Client: What is the starting design, and how does it sit?

Consultant: It is a 79-residue minibinder against the Cys-tRNA(Pro)/Cys-tRNA(Cys) deacylase of a Bacillota bacterium. All structures and changes in binding here are computed, not measured.

Target: MKKSSKTNAIRYLEKCSIPHEVIEYDMENEEDLSAQRVSEVSGIPIDMLYKTIVCRGDKTGVILACVPGNSEVDMRKLAKASGNKKVEAVPVKEILSLTGYIRGGVSPIGCKKDYPLYISDTISGKDKICISAGRKGCQIALAPDDLVAVRGAMVCSITKES

Starting binder: SREEEEEELLRVQRFQLRAELRRAKIMRALGESVGKVIEYYERMKKNLELELEELNSPKMRKLYKEIIKEVEEKIKSLQ

The two are predicted to dock like this:
């Protein structure tokens, strides 16, 4: 539905007057929600795609990690950056209740609660990145320094070594 | 190289601090008062000064001093 309501992430960016582009593509019949498949379907270069992983730290509770779509979160690095002894991904079944978003559609913007956000330091070398808009088949392109500013995020090294 | 690693750390930190400076504009767009923005900048300055005391890198210290000066100028302009 092209007229589906704006997501929380889109409304927040509009309220903040942050320049952004909404990129829609047909994922209606796709079971593979990976960044690689999103890149193939949408035409967005894979290195622009960032995914958001909902995690839980033993000291902080829920936190968000935003990393390149083709990278994995390093939970030890994330624990160190966030002041936790241990961090792990939350079970998929908890994502909706914690964030208001579905699995594979978590945006780092507009969650139900203002969870701390940690972003991979790879964004500092990019003009634009793409993040989920909060629904299937919808990405938001924006300047990464705007994402950091709008969320008060911490830029840090949190991806696994290749 | 070690020099390349140091320059990358500096670039990332500059990126982070510049974004923190920009956050005040977003706070105003969200309807925060001038007083809240001043409080934000004052807290930022305090944190930067504490971190500066622990820094040994001349280039990183220079970056922090530059950002602190910009924060001070922002506070003054709002008062």
């Amino acid at each position: 539905m092209k007229k589906s309501s704006k997501t929380n992430a889109i409304r927040y960016l509009e309220k903040c007057s942050i320049p952004h582009e909404v990129i829609e593509y047909d994922m209606e019949n796709e079971e593979d929600l990976s960044a690689q498949r999103v890149s193939e379907v949408s035409g967005i270069p894979i290195d622009m795609l960032y995914k958001t992983i909902v995690c839980r730290g033993d000291k902080t509770g829920v936190i968000l990690a935003c990393v390149p779509g083709n990278s994995e979160v390093d939970m030890r690095k994330l624990a160190k950056a966030s002041g936790n002894k241990k961090v792990e991904a939350v079970p998929v079944k908890e994502i909706l209740s914690l964030t208001g978003y579905i699995r594979g559609g978590v945006s780092p913007i507009g969650c139900k609660k203002d969870y701390p956000l940690y972003i991979s330091d790879t964004i500092s070398g990019k003009d634009k990145i793409c993040i989920s808009a909060g629904r299937k088949g919808c990405q938001i392109a924006l300047a990464p320094d705007d994402l950091v500013a709008v969320r008060g995020a911490m830029v840090c090294s949190i991806t696994k070594e290749s | 190289s070690r020099e390349e690693e140091e320059e990358e750390l500096l670039r990332v930190q500059r990126f982070q601090l510049r974004a923190e400076l920009r956050r005040a504009k977003i706070m105003r767009a969200l309807g925060e008062s001038v007083g809240k923005v001043i409080e934000y900048y004052e807290r930022m300055k305090k944190n930067l000064e504490l971190e500066l005391e622990e820094l040994n890198s001349p280039k990183m210290r220079k970056l922090y001093k530059e950002i602190i000066k910009e924060v001070e100028e922002k506070i003054k302009s709002l008062q």

The binder's first helix lies along the target, running from target D121 and S124, past D145 to V155, to the helix bearing Y12, K15 and C16.

Client: What does V12S/F15I do? Binder V12 touches target D121, and F15 nestles among target I123, S124, P144, D145, V148 and V155.

Consultant: Predicted binding is much weaker, with no reliable placement. Shrinking both hydrophobic side chains may remove too much buried surface.

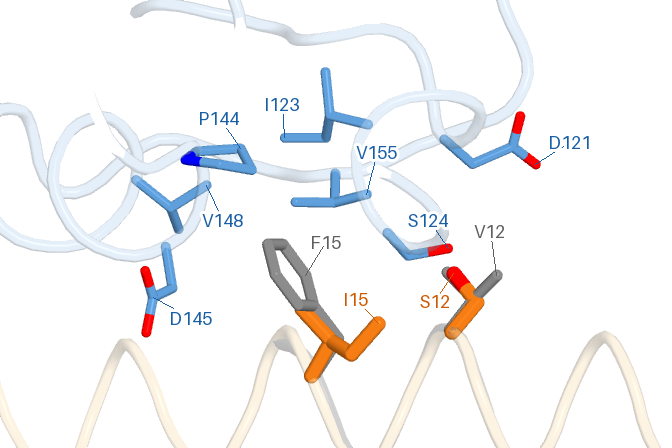
V12S/F15I overlaid on the parent's pose near target D121 and V148, with old side chains gray, new ones orange and target residues blue. Each close-up shows one of several predicted models, with close polar atoms joined by dashes; a bond that most other predictions lack is treated as absent in the text.

Client: And R11Q/F15N/R23L/I26Y? Besides F15, this replaces R11, hydrogen-bonded to target S124; R23, bonded to the target's A149 and V150 backbone; and I26, against target C16, I18, A149 and V150.

Consultant: The variant is far less likely to bind, by the model. No dependable pose emerges, and the blame cannot be divided.

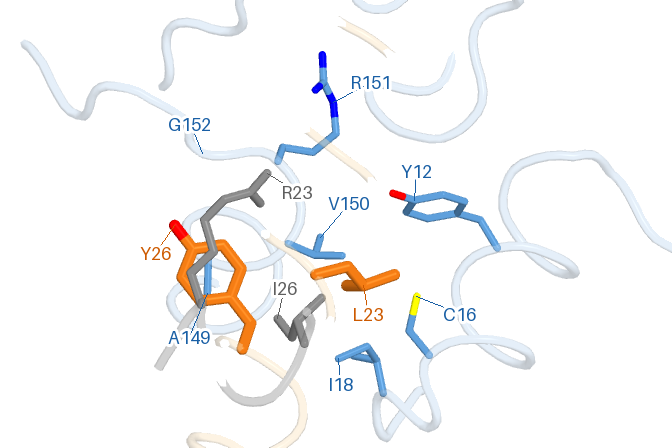
R23L and I26Y near target C16, A149 and V150.

Client: What about R11P/F15L/R22E/L30F? R22 forms salt bridges with target D145 and D146, while L30 meets target Y12, K15 and C16.

Consultant: It is predicted to bind much worse and finds no convincing position. Proline may disrupt the helix, and glutamate would face like charges.

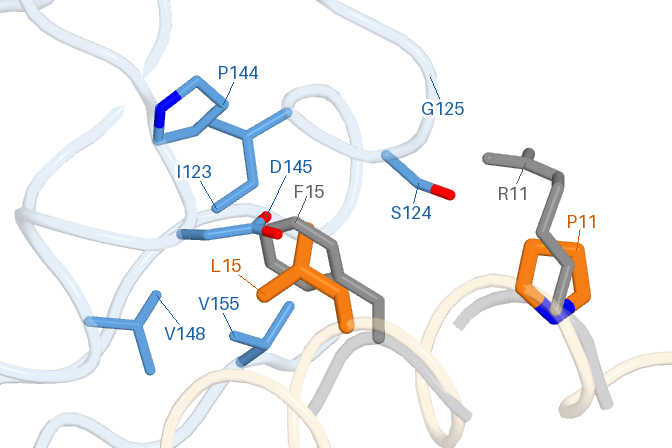
R11P and F15L near target S124 and V148.

Client: Then E8H/R23Y? E8 has no lasting target contact, and R23 has those backbone bonds.

Consultant: The pair is predicted to boost binding and becomes the parent. H8 hydrogen-bonds to target D121, while Y23 only grazes target A149. Replacing an acid near an aspartate with a hydrogen-bond donor plausibly helps, though neither substitution is isolated.

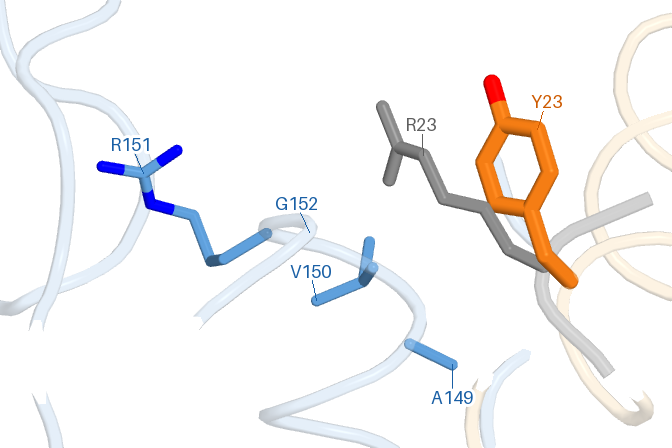
R23Y beside target A149 to G152.

Client: How does F15V/A29L fare? F15 still occupies its patch, and A29 touches target C16.

Consultant: Predicted binding is weaker. L29 still meets C16, but V15 reaches only target D145, and binder R22 loses its bridge to that aspartate. Valine may be too small here.

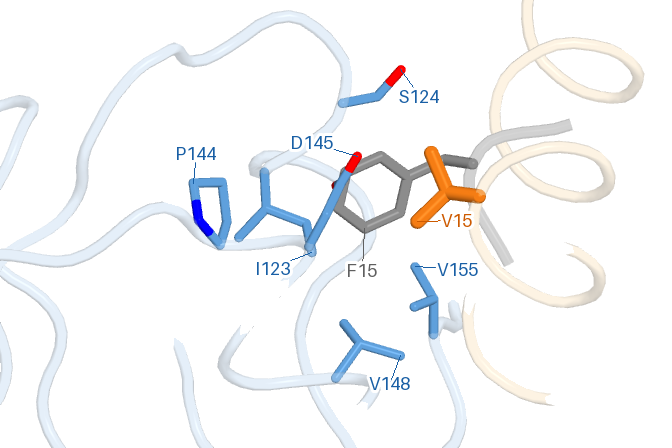
F15V near target D145, V148 and V155.

Client: And Q13M/Q16N? Q13 makes no regular contact; Q16 hydrogen-bonds to the backbone of target A153 and V155.

Consultant: This variant is predicted to bind much better and is the new parent. N16 keeps the V155 bond and also rests against that residue, while M13 stays unengaged. The pose shifts, pairing binder R18 with target D145 and binder Y23 with target R151. The shorter amide may allow a closer fit, though M13 could contribute.

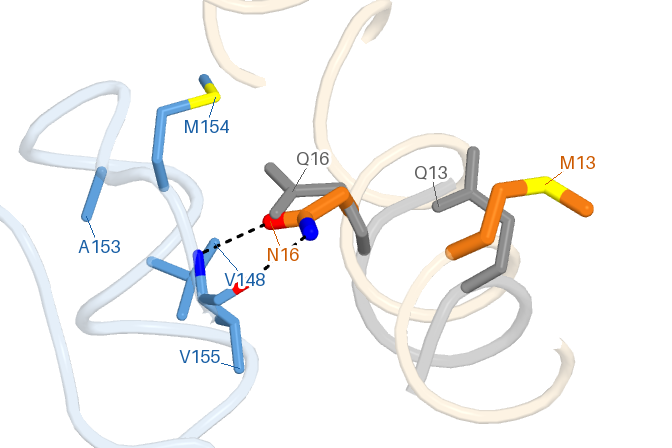
Q13M/Q16N with target A153, M154 and V155.

Client: What of Y23K/N47D? Y23 now lies against target A149, R151 and G152; N47, in the second helix, brushes target M154 to C156.

Consultant: These are predicted to diminish binding sharply, leaving the pose uncertain. Lysine may be a poor neighbor for R151, and aspartate may dislike the largely nonpolar strand.

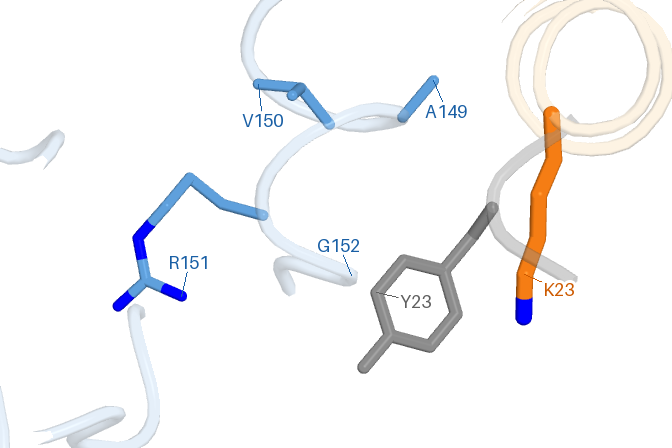
Y23K near target A149, R151 and G152.

Client: And F15Y/R18E, changing the ring in the patch and the arginine paired with target D145?

Consultant: It is less likely to bind, by the model. Y15 gains hydrogen bonds to D145, but E18 loses touch with the target. The charge reversal probably costs more than those bonds repay.

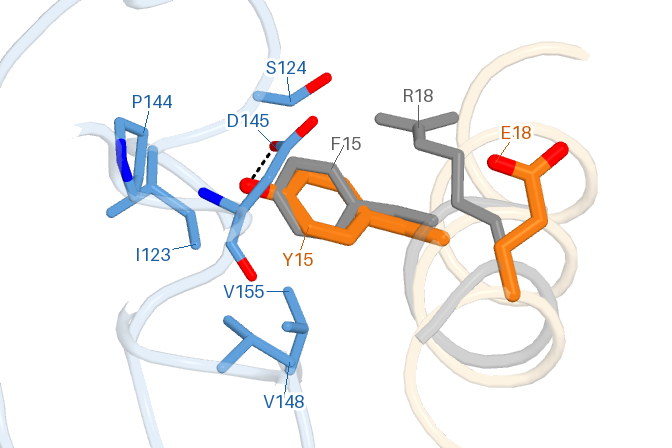
F15Y/R18E around target D145 and V148.

Client: What happens with E5K/V12I/F15I/S57T? V12 now touches target V155, F15 has its usual patch, and neither E5 nor loop residue S57 holds a contact.

Consultant: Predicted binding is stronger, so this becomes the parent. I12 spans target D121 and V155, I15 touches only target S124, and K5 and T57 stay free. F15I also appeared beside S12, so its effect may depend on a bulky neighbor or the shifted pose. The contacts don't fully explain the gain.

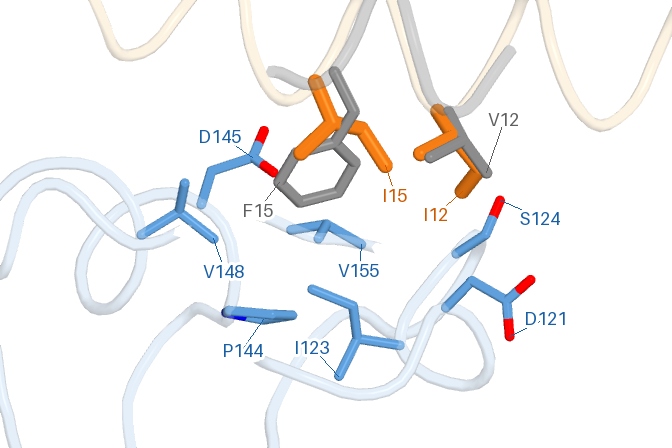
V12I and F15I near target D121, S124 and V155.

Client: Next, N16R/M27L? N16 bonds to the backbone of target V155; M27 skims target Y12 and V150.

Consultant: The variant is predicted to bind far worse, with no trustworthy pose. Arginine is probably too long for asparagine's place.

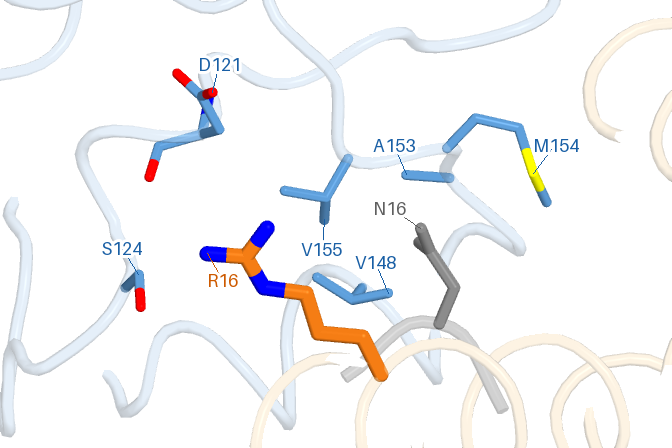
N16R overlaid on the parent's pose near target A153 and V155.

Client: How about Y23F/K46P/N47Q/V71A? Y23 meets target R151 and G152, K46 lightly touches target K80, A81 and G83, and N47 brushes the M154 strand. V71, in the third helix, has no steady partner.

Consultant: They are predicted to diminish binding. F23 keeps the ring contacts and Q47 meets target M154, but P46 disengages and binder L50 leaves target A81. Proline may distort the second helix.

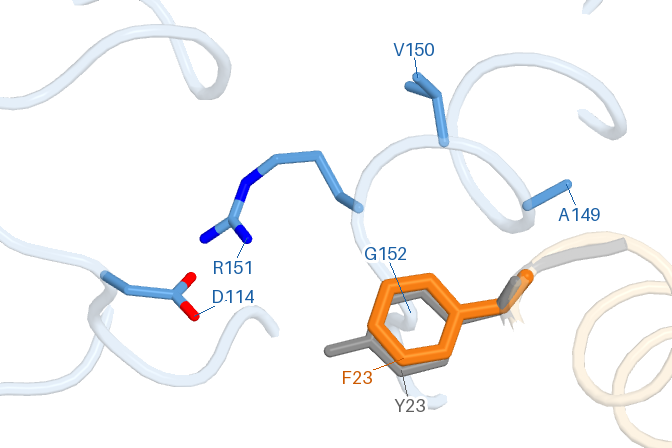
Y23F beside target A149, R151 and G152.

Client: And R18K/A19I/R22F/E51I? R18 and R22 bridge to target D145 and D146 respectively, A19 sits against target V148 and A149, and E51 grazes target V155.

Consultant: Binding is far less likely, by the model, and no credible pose appears. Phenylalanine cannot form a salt bridge, and isoleucine may crowd alanine's space.

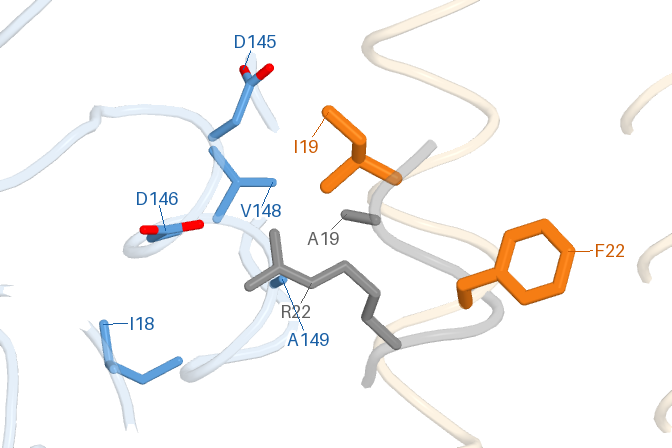
A19I and R22F overlaid on the parent's pose near target D146, V148 and A149.

Client: What about R22K/E53V? R22 also leans against target D146 and A149, and E53 just reaches target K80.

Consultant: Predicted binding is much weaker. K22 bridges to both target aspartates but loses arginine's packing, V53 makes no contact, and binder Y23 leaves target R151. Charge alone may be insufficient at 22, though the contacts hardly explain so large a drop.

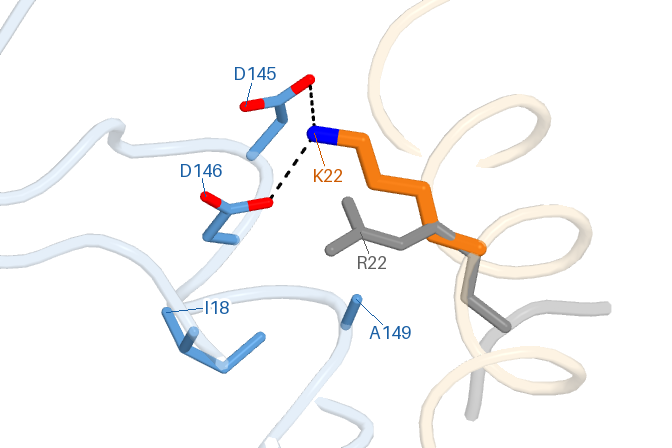
R22K beside target D145, D146 and A149.

Client: Then Y23H/M44V? Y23 covers target R151 and G152, and M44 touches target M154.

Consultant: It is predicted to bind much worse. H23 bonds to the backbone of target A149 and G152, but V44 falls short of M154, and binder H8, I12 and I15 lose packing around target D121 and S124. The smaller side chains may unsettle the fit.

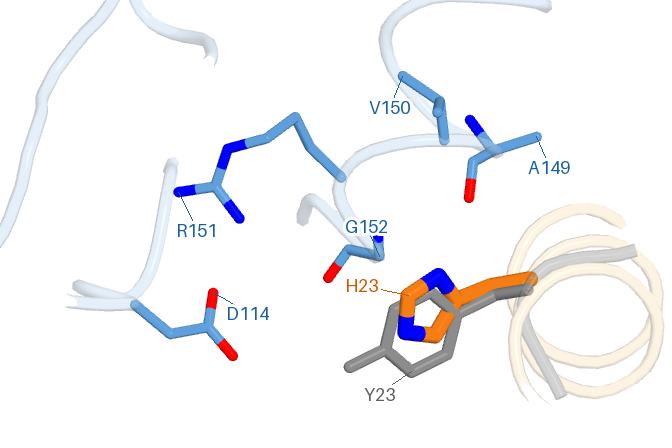
Y23H near target A149, R151 and G152.

Client: And I15R/N16L? I15 touches target S124, and N16 holds the backbone of target V155.

Consultant: This is predicted to diminish binding greatly, and the placement becomes unreliable. Leucine's side chain cannot make that hydrogen bond, and arginine may fit the partly hydrophobic patch badly.

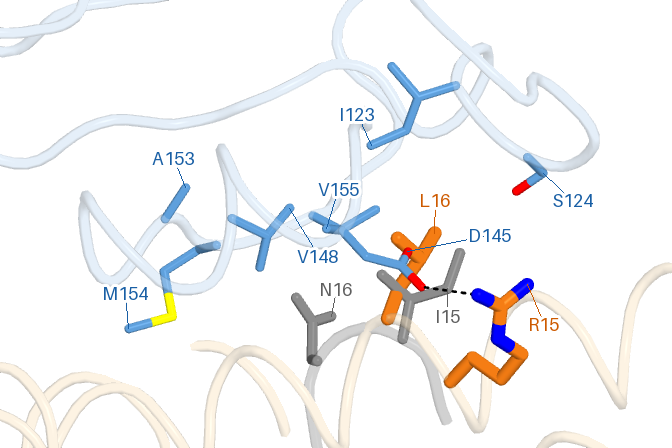
I15R/N16L overlaid on the parent's pose near target S124 and V155.

Client: What does L50H/E51F do? L50 rests against target K80 and A81, with E51 at the edge of target V155.

Consultant: Predicted binding is far weaker. Neither new residue keeps a contact, and binder R18 and Y23 lose their partners too. Leucine may help brace the whole pose.

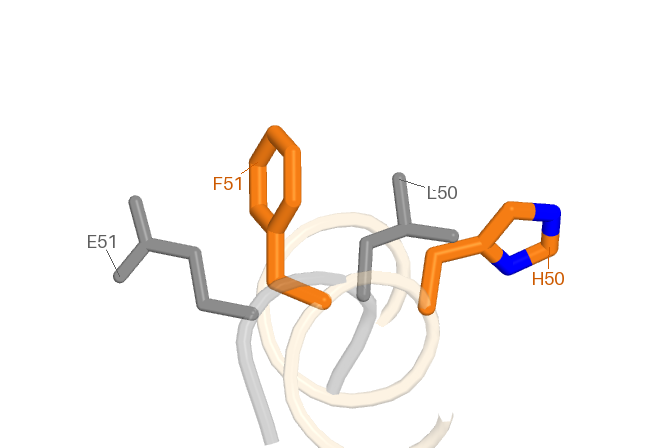
L50H/E51F, with the parent overlaid on the new pose.

Client: Which design comes out best, and what does this target want?

Consultant: The best carries E5K/E8H/V12I/Q13M/F15I/Q16N/R23Y/S57T. It is predicted to bind much better than the start, with a confidently modelled interface.

Final binder: SREEKEEHLLRIMRINLRAELRYAKIMRALGESVGKVIEYYERMKKNLELELEELNTPKMRKLYKEIIKEVEEKIKSLQ

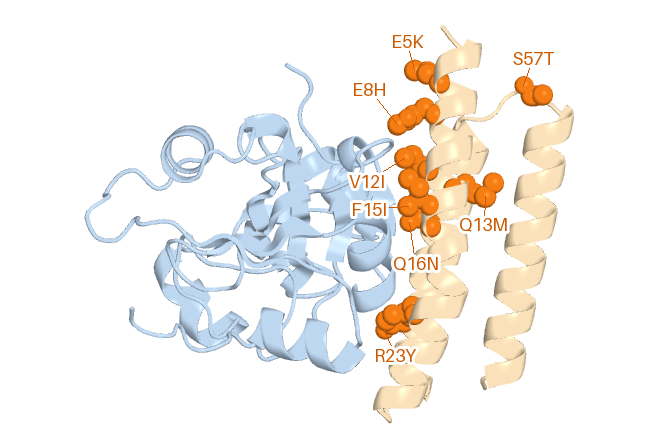
The final complex, with target pale blue, binder pale orange and substituted side chains as orange spheres.

Most substitutions came in groups, so individual preferences are inferences. Along the binder's first helix, the predictions favor a hydrogen-bonding histidine at 8 for target D121, sizeable hydrophobic residues at 12 and 15, and a short amide at 16 for the backbone of target V155. They favor arginines at 18 and 22 facing target D145 and D146, a small residue at 19, and tyrosine at 23 against target R151 and G152. Nonpolar I26 and L30 cover target V150, Y12 and K15.

In the second helix, they favor keeping M44 against target M154 and L50 against target K80 and A81. Binder K36, Y40 and R43 add contacts with target D114, M154 and P116, respectively, but are untested. The predictions argue against acids facing the aspartates, prolines within helices, larger side chains at 16 or 19, and giving up packing just to gain polar bonds.